# Reviewing nanobody substitutions against a Nocardiopsis Asp23/Gls24 protein

The target was an Asp23/Gls24 family envelope stress response protein from Nocardiopsis: MTGLGHAVARDPGGRTDIPPRVVERVAVQALREVPEAGPARSRVVRAWMSGDNVRLRLRITVRYRRSVTGVADRVRSHVRERVEWATGGRVHHVDIEIAELVR

The starting binder was a 116-residue nanobody: EVQLVESGGGQVETGGSLRLSCQASGSTFGILFFAWFRQRPGKEREFVATIFVEDDEITYGSSVKGRFTISRDNAKSTVYLQMNSLKPEDTAVYYCYALKSRSTSWGQGTQVTVSS

The site combined a target loop around Thr16 and Pro19, a helix carrying Arg21, Val22, Arg25, Val26 and Gln29, and a helical patch at Arg82, Trp85 and Ala86. Initially, the binder's framework lay against the loop, CDR1 and CDR2 met the first helix, and CDR3 reached the patch. Numbering is sequential along each chain, not by an antibody scheme.

All structures and binding outcomes here were computed, not measured. Each variant was built from the working design, the best at that point, and compared with it.

## Leu32Asn + Tyr97Leu

In the binder, CDR1 Leu32 packed on target Val26 and Gln29, while CDR3 Tyr97 hydrogen-bonded to the target's Ala86 backbone. The variant was likely a far poorer binder and was dropped. The pose shifted, Asn32 only grazed Gln29, and Leu97 found no steady partner. Losing either the hydrophobic contact or the hydrogen bond could have been responsible.

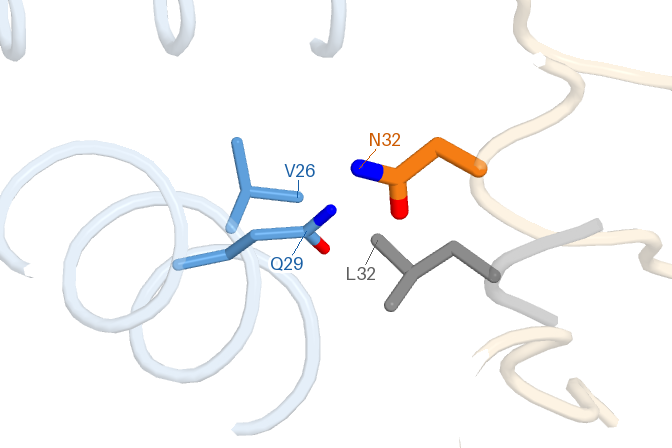
Leu32Asn beside target Val26 and Gln29, with the old side chain gray, the new one orange and target residues blue. The close-ups each come from a single predicted structure, whose polar contacts are dashed; the text goes by what most predictions agree on, which may be fewer bonds.

## Thr50Arg

CDR2 Thr50 rested against target Val22. The substitution made predicted binding much weaker and was rejected. No reliable pose emerged, perhaps because a long, charged side chain could not fit beside this nonpolar surface.

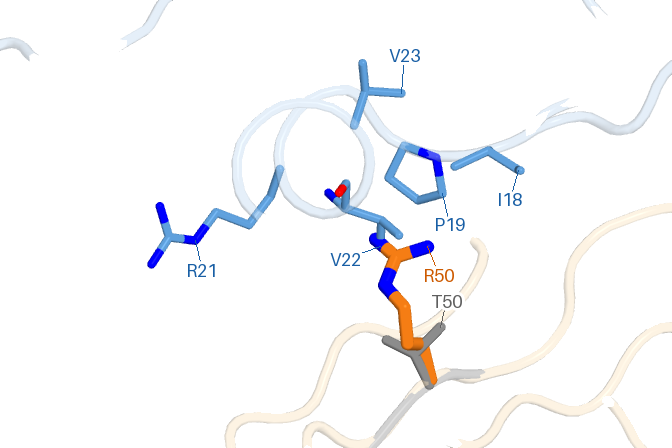
Thr50Arg laid onto the earlier pose, near target Ile18, Pro19 and Val22.

## Thr59Ile + Leu99Tyr

CDR2 Thr59 touched target Pro19 and Val22, and CDR3 Leu99 touched target Val26 and Ala86. The predicted advantage went to the variant, which became the working design. Ile59 packed on Pro19 and Arg21, while Tyr99 kept the leucine's contacts and added a hydrogen bond to the target's Arg82 backbone. The extra hydrophobic reach, the new bond or both may have helped.

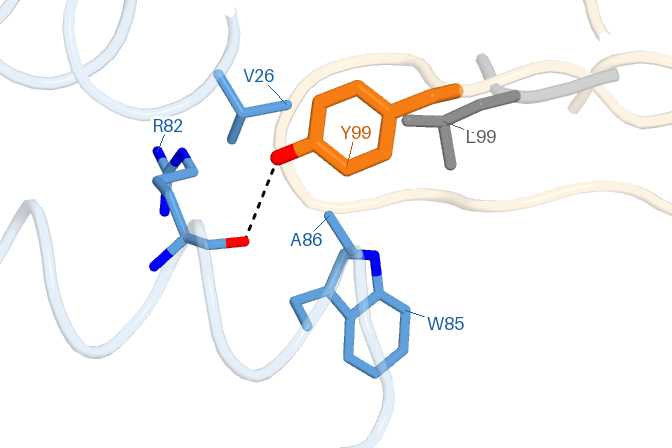
Leu99Tyr among target Val26, Arg82, Trp85 and Ala86.

## Glu54Tyr + Ile59Gln

CDR2 Glu54 brushed target Arg25 and Arg32, and Ile59 lay on target Pro19 and Arg21. The model expected binding to fall, so neither substitution was kept. Tyr54 made no lasting contact, and Gln59 held Arg21 but lost Pro19. A polar amide may have suited the proline ring less well, although an acid near two arginines had also gone.

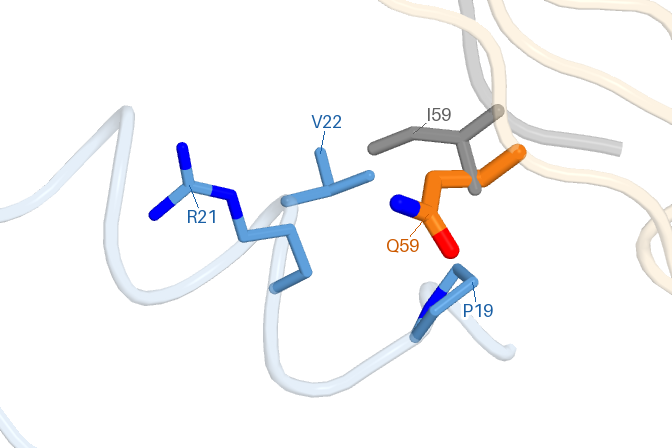
Ile59Gln beside target Pro19, Arg21 and Val22.

## Thr50Leu + Arg102Gln

Thr50 now only skimmed target Val22. CDR3 Arg102 formed a salt bridge with target Glu81, lay against the like-charged Arg82, and hydrogen-bonded through its backbone to Trp85. The pair was a predicted downgrade and was set aside. Leu50 packed on Val22, but Gln102 had no stable contact, a loss that may have outweighed the added packing.

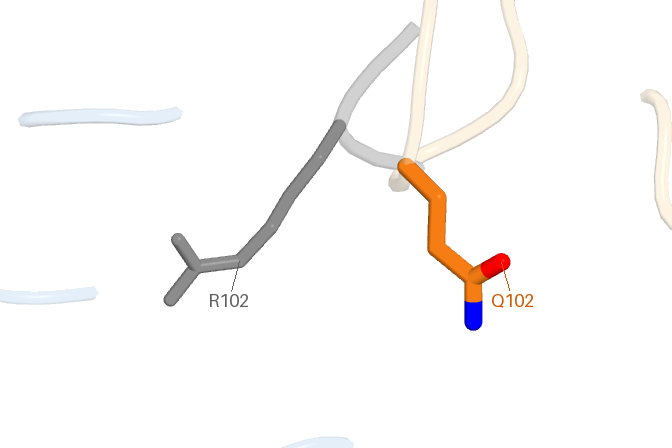
Arg102Gln with the old binder laid onto the new pose and no target residue close enough to draw.

## Phe33Met + Arg102Asn

CDR1 Phe33 packed on target Val22, and Arg102 engaged target Glu81, Arg82 and Trp85. This variant was computed to be the weaker binder and was discarded. In a shifted pose, Met33 reached Val22 and Val26, while Asn102 hydrogen-bonded to Arg82. As with glutamine, the Glu81 salt bridge disappeared, a possible shared cause.

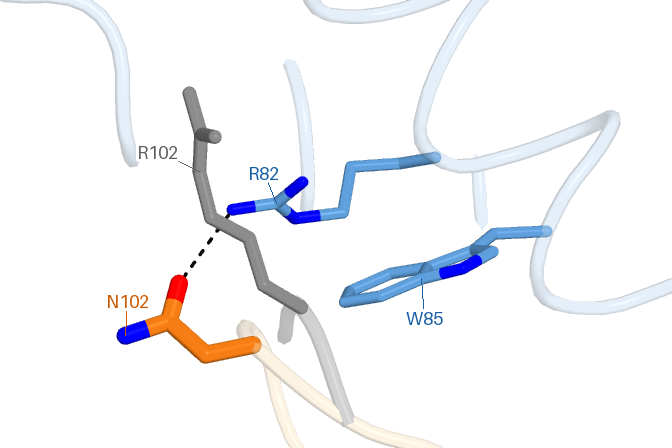
Arg102Asn near target Arg82 and Trp85, with the old binder laid onto the new pose.

## Leu32Ala + Thr104Gln

Leu32 covered target Val26 and Gln29, and CDR3 Thr104 sat on target Trp85. The variant was likely a better binder, and both substitutions were carried forward. Ala32 retained Gln29 and Gln104 retained Trp85. The pose moved, bringing binder Phe47 onto target Ile18 and Val22, and binder Ile59 onto Val22. This reseating may explain the gain, but neither substitution was tested alone.

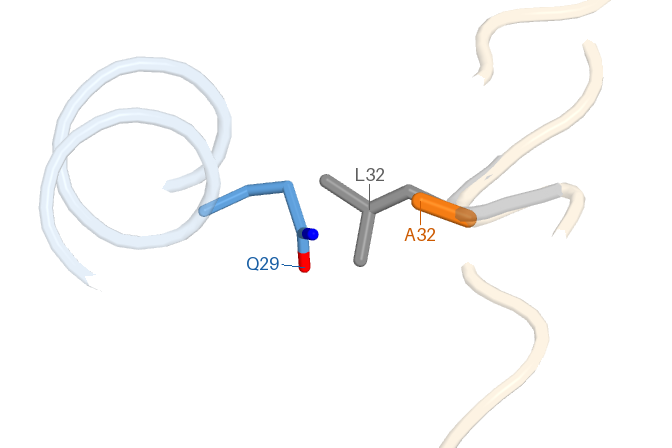
Leu32Ala beside target Gln29, with the old binder laid onto the new pose.

## Tyr97Phe

Tyr97 now packed on target Ala86. Removing its hydroxyl made predicted binding far weaker, so tyrosine stayed. Phe97 had no steady contact, and in the altered pose binder Tyr99 lost its packing on target Gln29 and its hydrogen bond to target Glu33. The hydroxyl may have helped position CDR3, which would also fit the earlier leucine result.

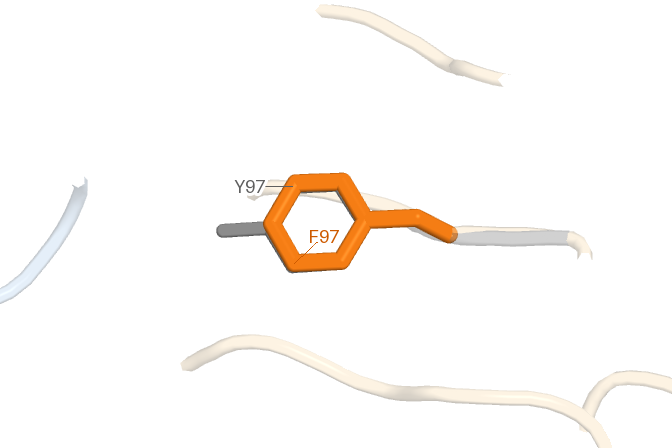
Tyr97Phe with the old binder laid onto the new pose and no target residue within drawing range.

## Ile59Thr + Gln104Gly

Ile59 spanned target Pro19, Arg21 and Val22, and Gln104 lay on target Trp85. The prediction favored the working design by a wide margin. Thr59 lost Arg21, Gly104 scarcely met Trp85, and the pose shifted, again breaking binder Tyr99's bond to target Glu33. Both smaller residues plausibly left too little surface for packing.

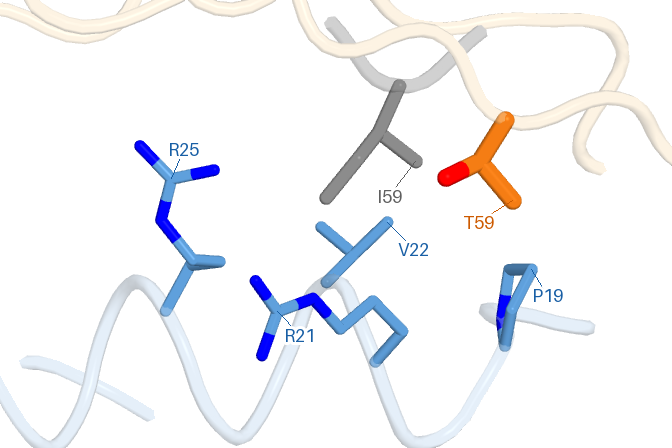
Ile59Thr near target Pro19, Arg21, Val22 and Arg25.

## Ser101Lys

CDR3 Ser101 touched target Glu33 and hydrogen-bonded through its backbone to target Arg82. The model expected binding to rise, and Lys101 joined the working design. Both contacts persisted, and binder Phe47 gained a backbone hydrogen bond with target Thr16. A positive charge near Glu33 probably helped, although no salt bridge appeared.

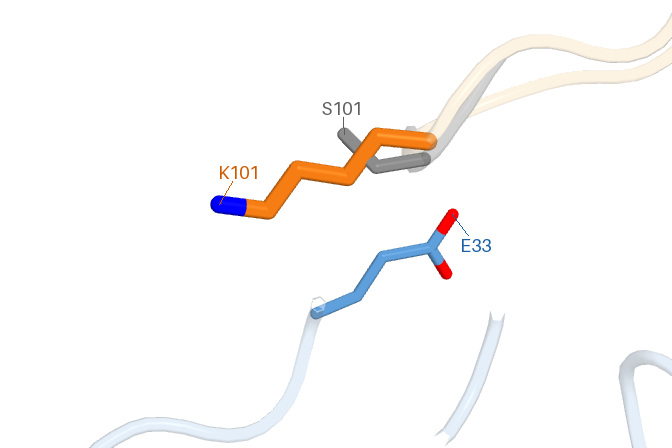
Ser101Lys beside target Glu33.

## Ala32Thr + Phe33Arg

Ala32 touched target Gln29, and Phe33 packed on target Val26. Together the substitutions were a large predicted downgrade and were not adopted. Both new residues hydrogen-bonded to Gln29, and Arg33 packed on Val26 and target Trp85. However, the pose changed and the binder lost its Phe47 bond to target Thr16, suggesting that the local gains came at a cost elsewhere.

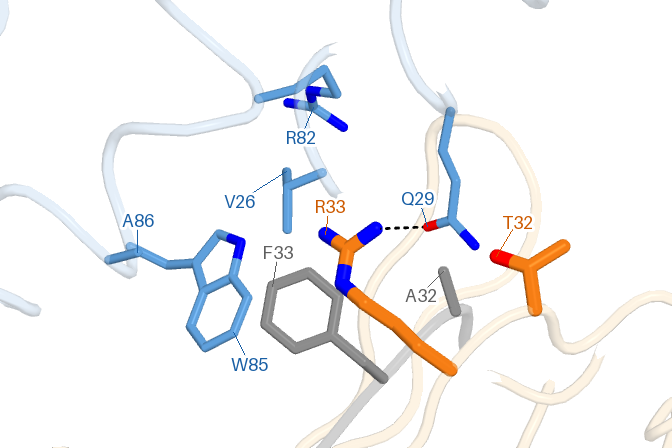
Ala32Thr + Phe33Arg among target Val26, Gln29, Arg82, Trp85 and Ala86.

## Glu57Asp

CDR2 Glu57 formed salt bridges with target Arg21 and Arg25 and also packed on Arg25. The variant was predicted to be much the weaker binder, so glutamate remained. Asp57 kept both bridges but lost the packing, and the pose shifted. The shorter side chain may have reached the arginines only by pulling the binder out of position.

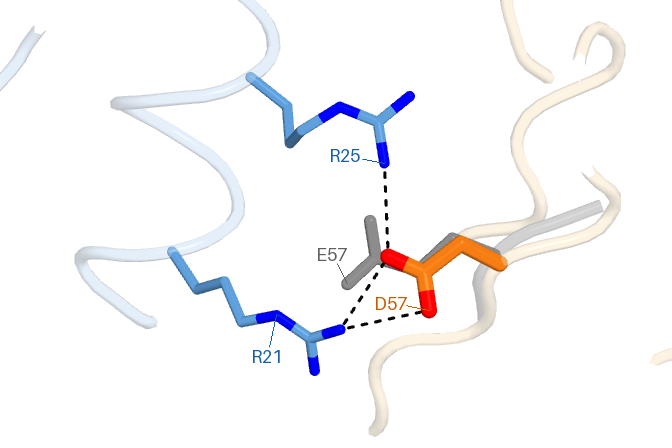
Glu57Asp with target Arg21 and Arg25.

## Glu57Gln

Glutamine replaced the same arginine-bridging glutamate, keeping its length without its charge. The variant was likely a far poorer binder and was dropped. Gln57 packed on and hydrogen-bonded to target Arg25, but both salt bridges were gone. Taken with aspartate, this suggested that the position needed both charge and reach.

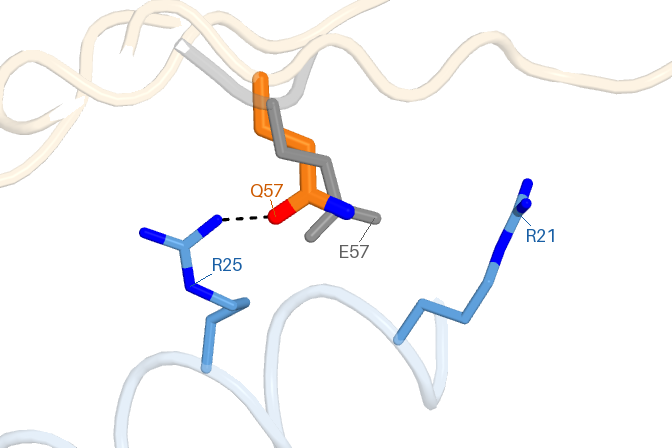
Glu57Gln with target Arg21 and Arg25.

## Phe52Tyr

CDR2 Phe52 lay against target Arg25. Adding a hydroxyl made predicted binding much weaker, and phenylalanine was retained. Tyr52 still packed on Arg25, while binder Phe47 lost its bond to target Thr16 and binder Tyr99 left target Trp85. The local contacts did not explain so large an effect.

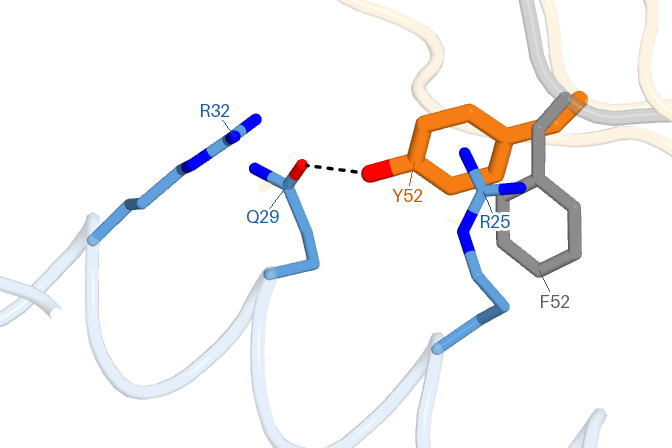
Phe52Tyr near target Arg25, Gln29 and Arg32.

## Tyr99Leu + Gln104Met

Tyr99 packed on target Gln29, Glu33, Arg82 and Trp85 and hydrogen-bonded to Glu33, while Gln104 touched Trp85. The working design held a large predicted advantage. In a shifted pose, Met104 stayed on Trp85, and Leu99 met target Val26, Arg82 and Ala86. Leucine could not supply the Glu33 hydrogen bond, which probably contributed.

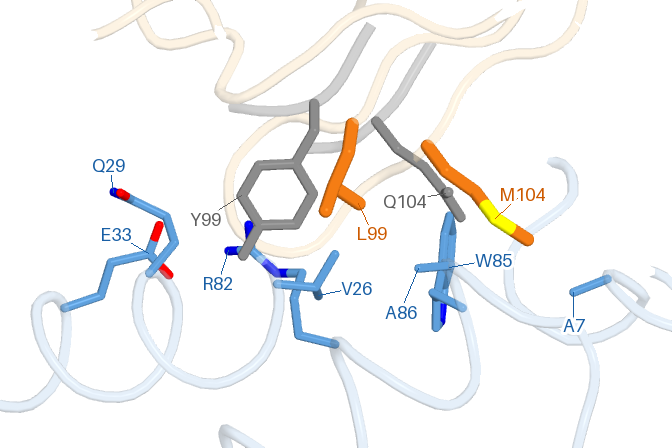
Tyr99Leu + Gln104Met among target Val26, Gln29, Glu33, Arg82, Trp85 and Ala86.

## Arg102Tyr + Gln104Ala

By now Arg102 only grazed target Arg82 and Trp85, while Gln104 packed on Trp85. The model expected binding to fall sharply, and the pair was rejected. The pose moved, Tyr102 found no steady partner, and Ala104 made only glancing contacts. Like glycine, alanine may have been too short to cover the tryptophan.

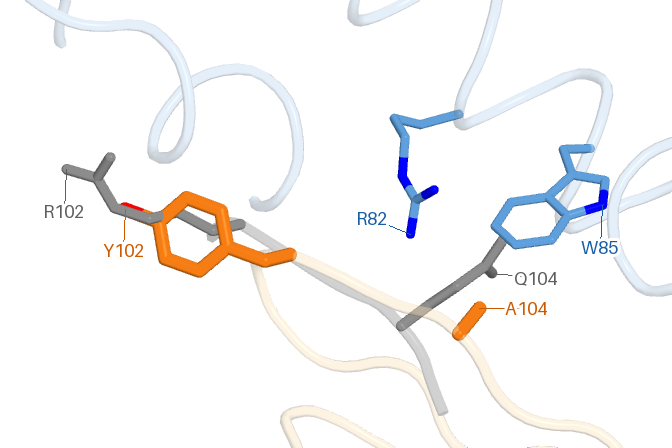
Arg102Tyr + Gln104Ala near target Arg82 and Trp85.

## Phe52Leu + Glu57Tyr

Both old residues packed on target Arg25, and Glu57 bridged it and target Arg21. This was a severe predicted downgrade, and the working design stood. No dependable pose was found. Losing the acid was a plausible cause, given the glutamine result, though losing the Phe52 ring may also have mattered.

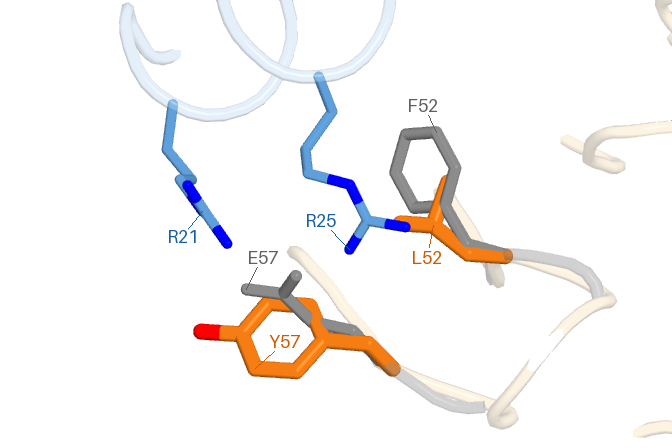
Phe52Leu + Glu57Tyr laid onto the earlier pose, beside target Arg21 and Arg25.

## Tyr99Gln + Lys101Glu

Tyr99 linked target Gln29 and Glu33 to the Arg82 and Trp85 patch. Lys101 packed on Glu33 and bonded through its backbone to Arg82. The variant was computed to be the weaker binder by far and was discarded. As the pose shifted, Gln99 barely reached the target and Glu101 kept only the backbone bond. Lost aromatic packing and repulsion from Glu33 were both plausible causes.

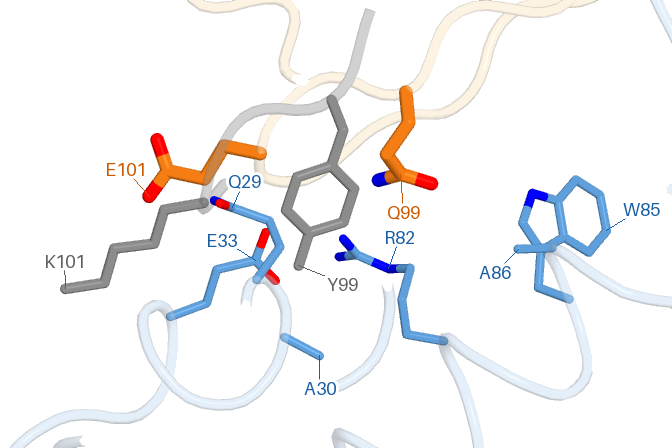
Tyr99Gln + Lys101Glu among target Gln29, Glu33, Arg82 and Trp85.

## Ile59Val + Ser103Glu

Ile59 covered target Pro19, Arg21 and Val22, whereas CDR3 Ser103 hardly touched target Trp85. The variant was likely a much poorer binder and was not kept. The pose shifted, Glu103 remained peripheral, and Val59 lost Arg21, as threonine had. Isoleucine's extra carbon may have mattered, though the glutamate's effect could not be separated.

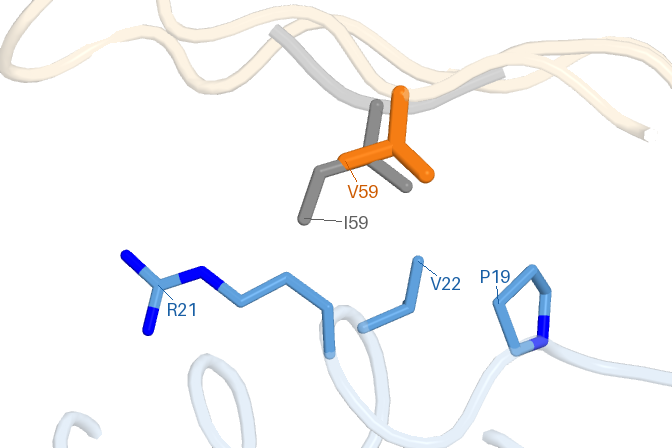
Ile59Val beside target Pro19, Arg21 and Val22.

## The resulting design

The best design carried Leu32Ala + Thr59Ile + Leu99Tyr + Ser101Lys + Thr104Gln: EVQLVESGGGQVETGGSLRLSCQASGSTFGIAFFAWFRQRPGKEREFVATIFVEDDEIIYGSSVKGRFTISRDNAKSTVYLQMNSLKPEDTAVYYCYAYKKRSQSWGQGTQVTVSS

It was predicted to bind far better than the start, with a confidently modelled interface.

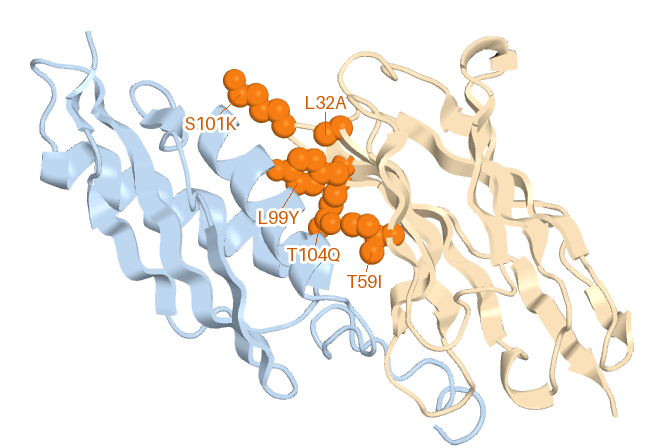
The final complex, with the target pale blue, the binder pale orange and side chains differing from the start as orange spheres.

## What this target wants from a binder

The predictions favored an acidic CDR2 against the target's arginines. Binder Glu57 bridged Arg21 and Arg25, apparently needing both its length and charge, while binder Asp55 and Glu54 paired with Arg25 and Arg32. Phenylalanine was preferred at binder position 52, on Arg25, and isoleucine at 59, across Pro19, Arg21 and Val22. Framework Phe47, never varied, lay along the target loop.

In CDR3, the predictions favored tyrosine at 97, a tyrosine at 99 linking the target's helical surfaces, lysine at 101 near target Glu33, and a side chain at 104 long enough to pack on target Trp85. Binder Ala32, Phe33 and Arg102 were also worth keeping. Evidence for 32, 33, 59, 99, 102 and 104 came only from paired substitutions.

The predictions argued against arginine at binder position 50, shortening or neutralizing Glu57, and trusting small changes to be harmless. Removing a hydroxyl at 97 or adding one at 52 each sharply weakened predicted binding.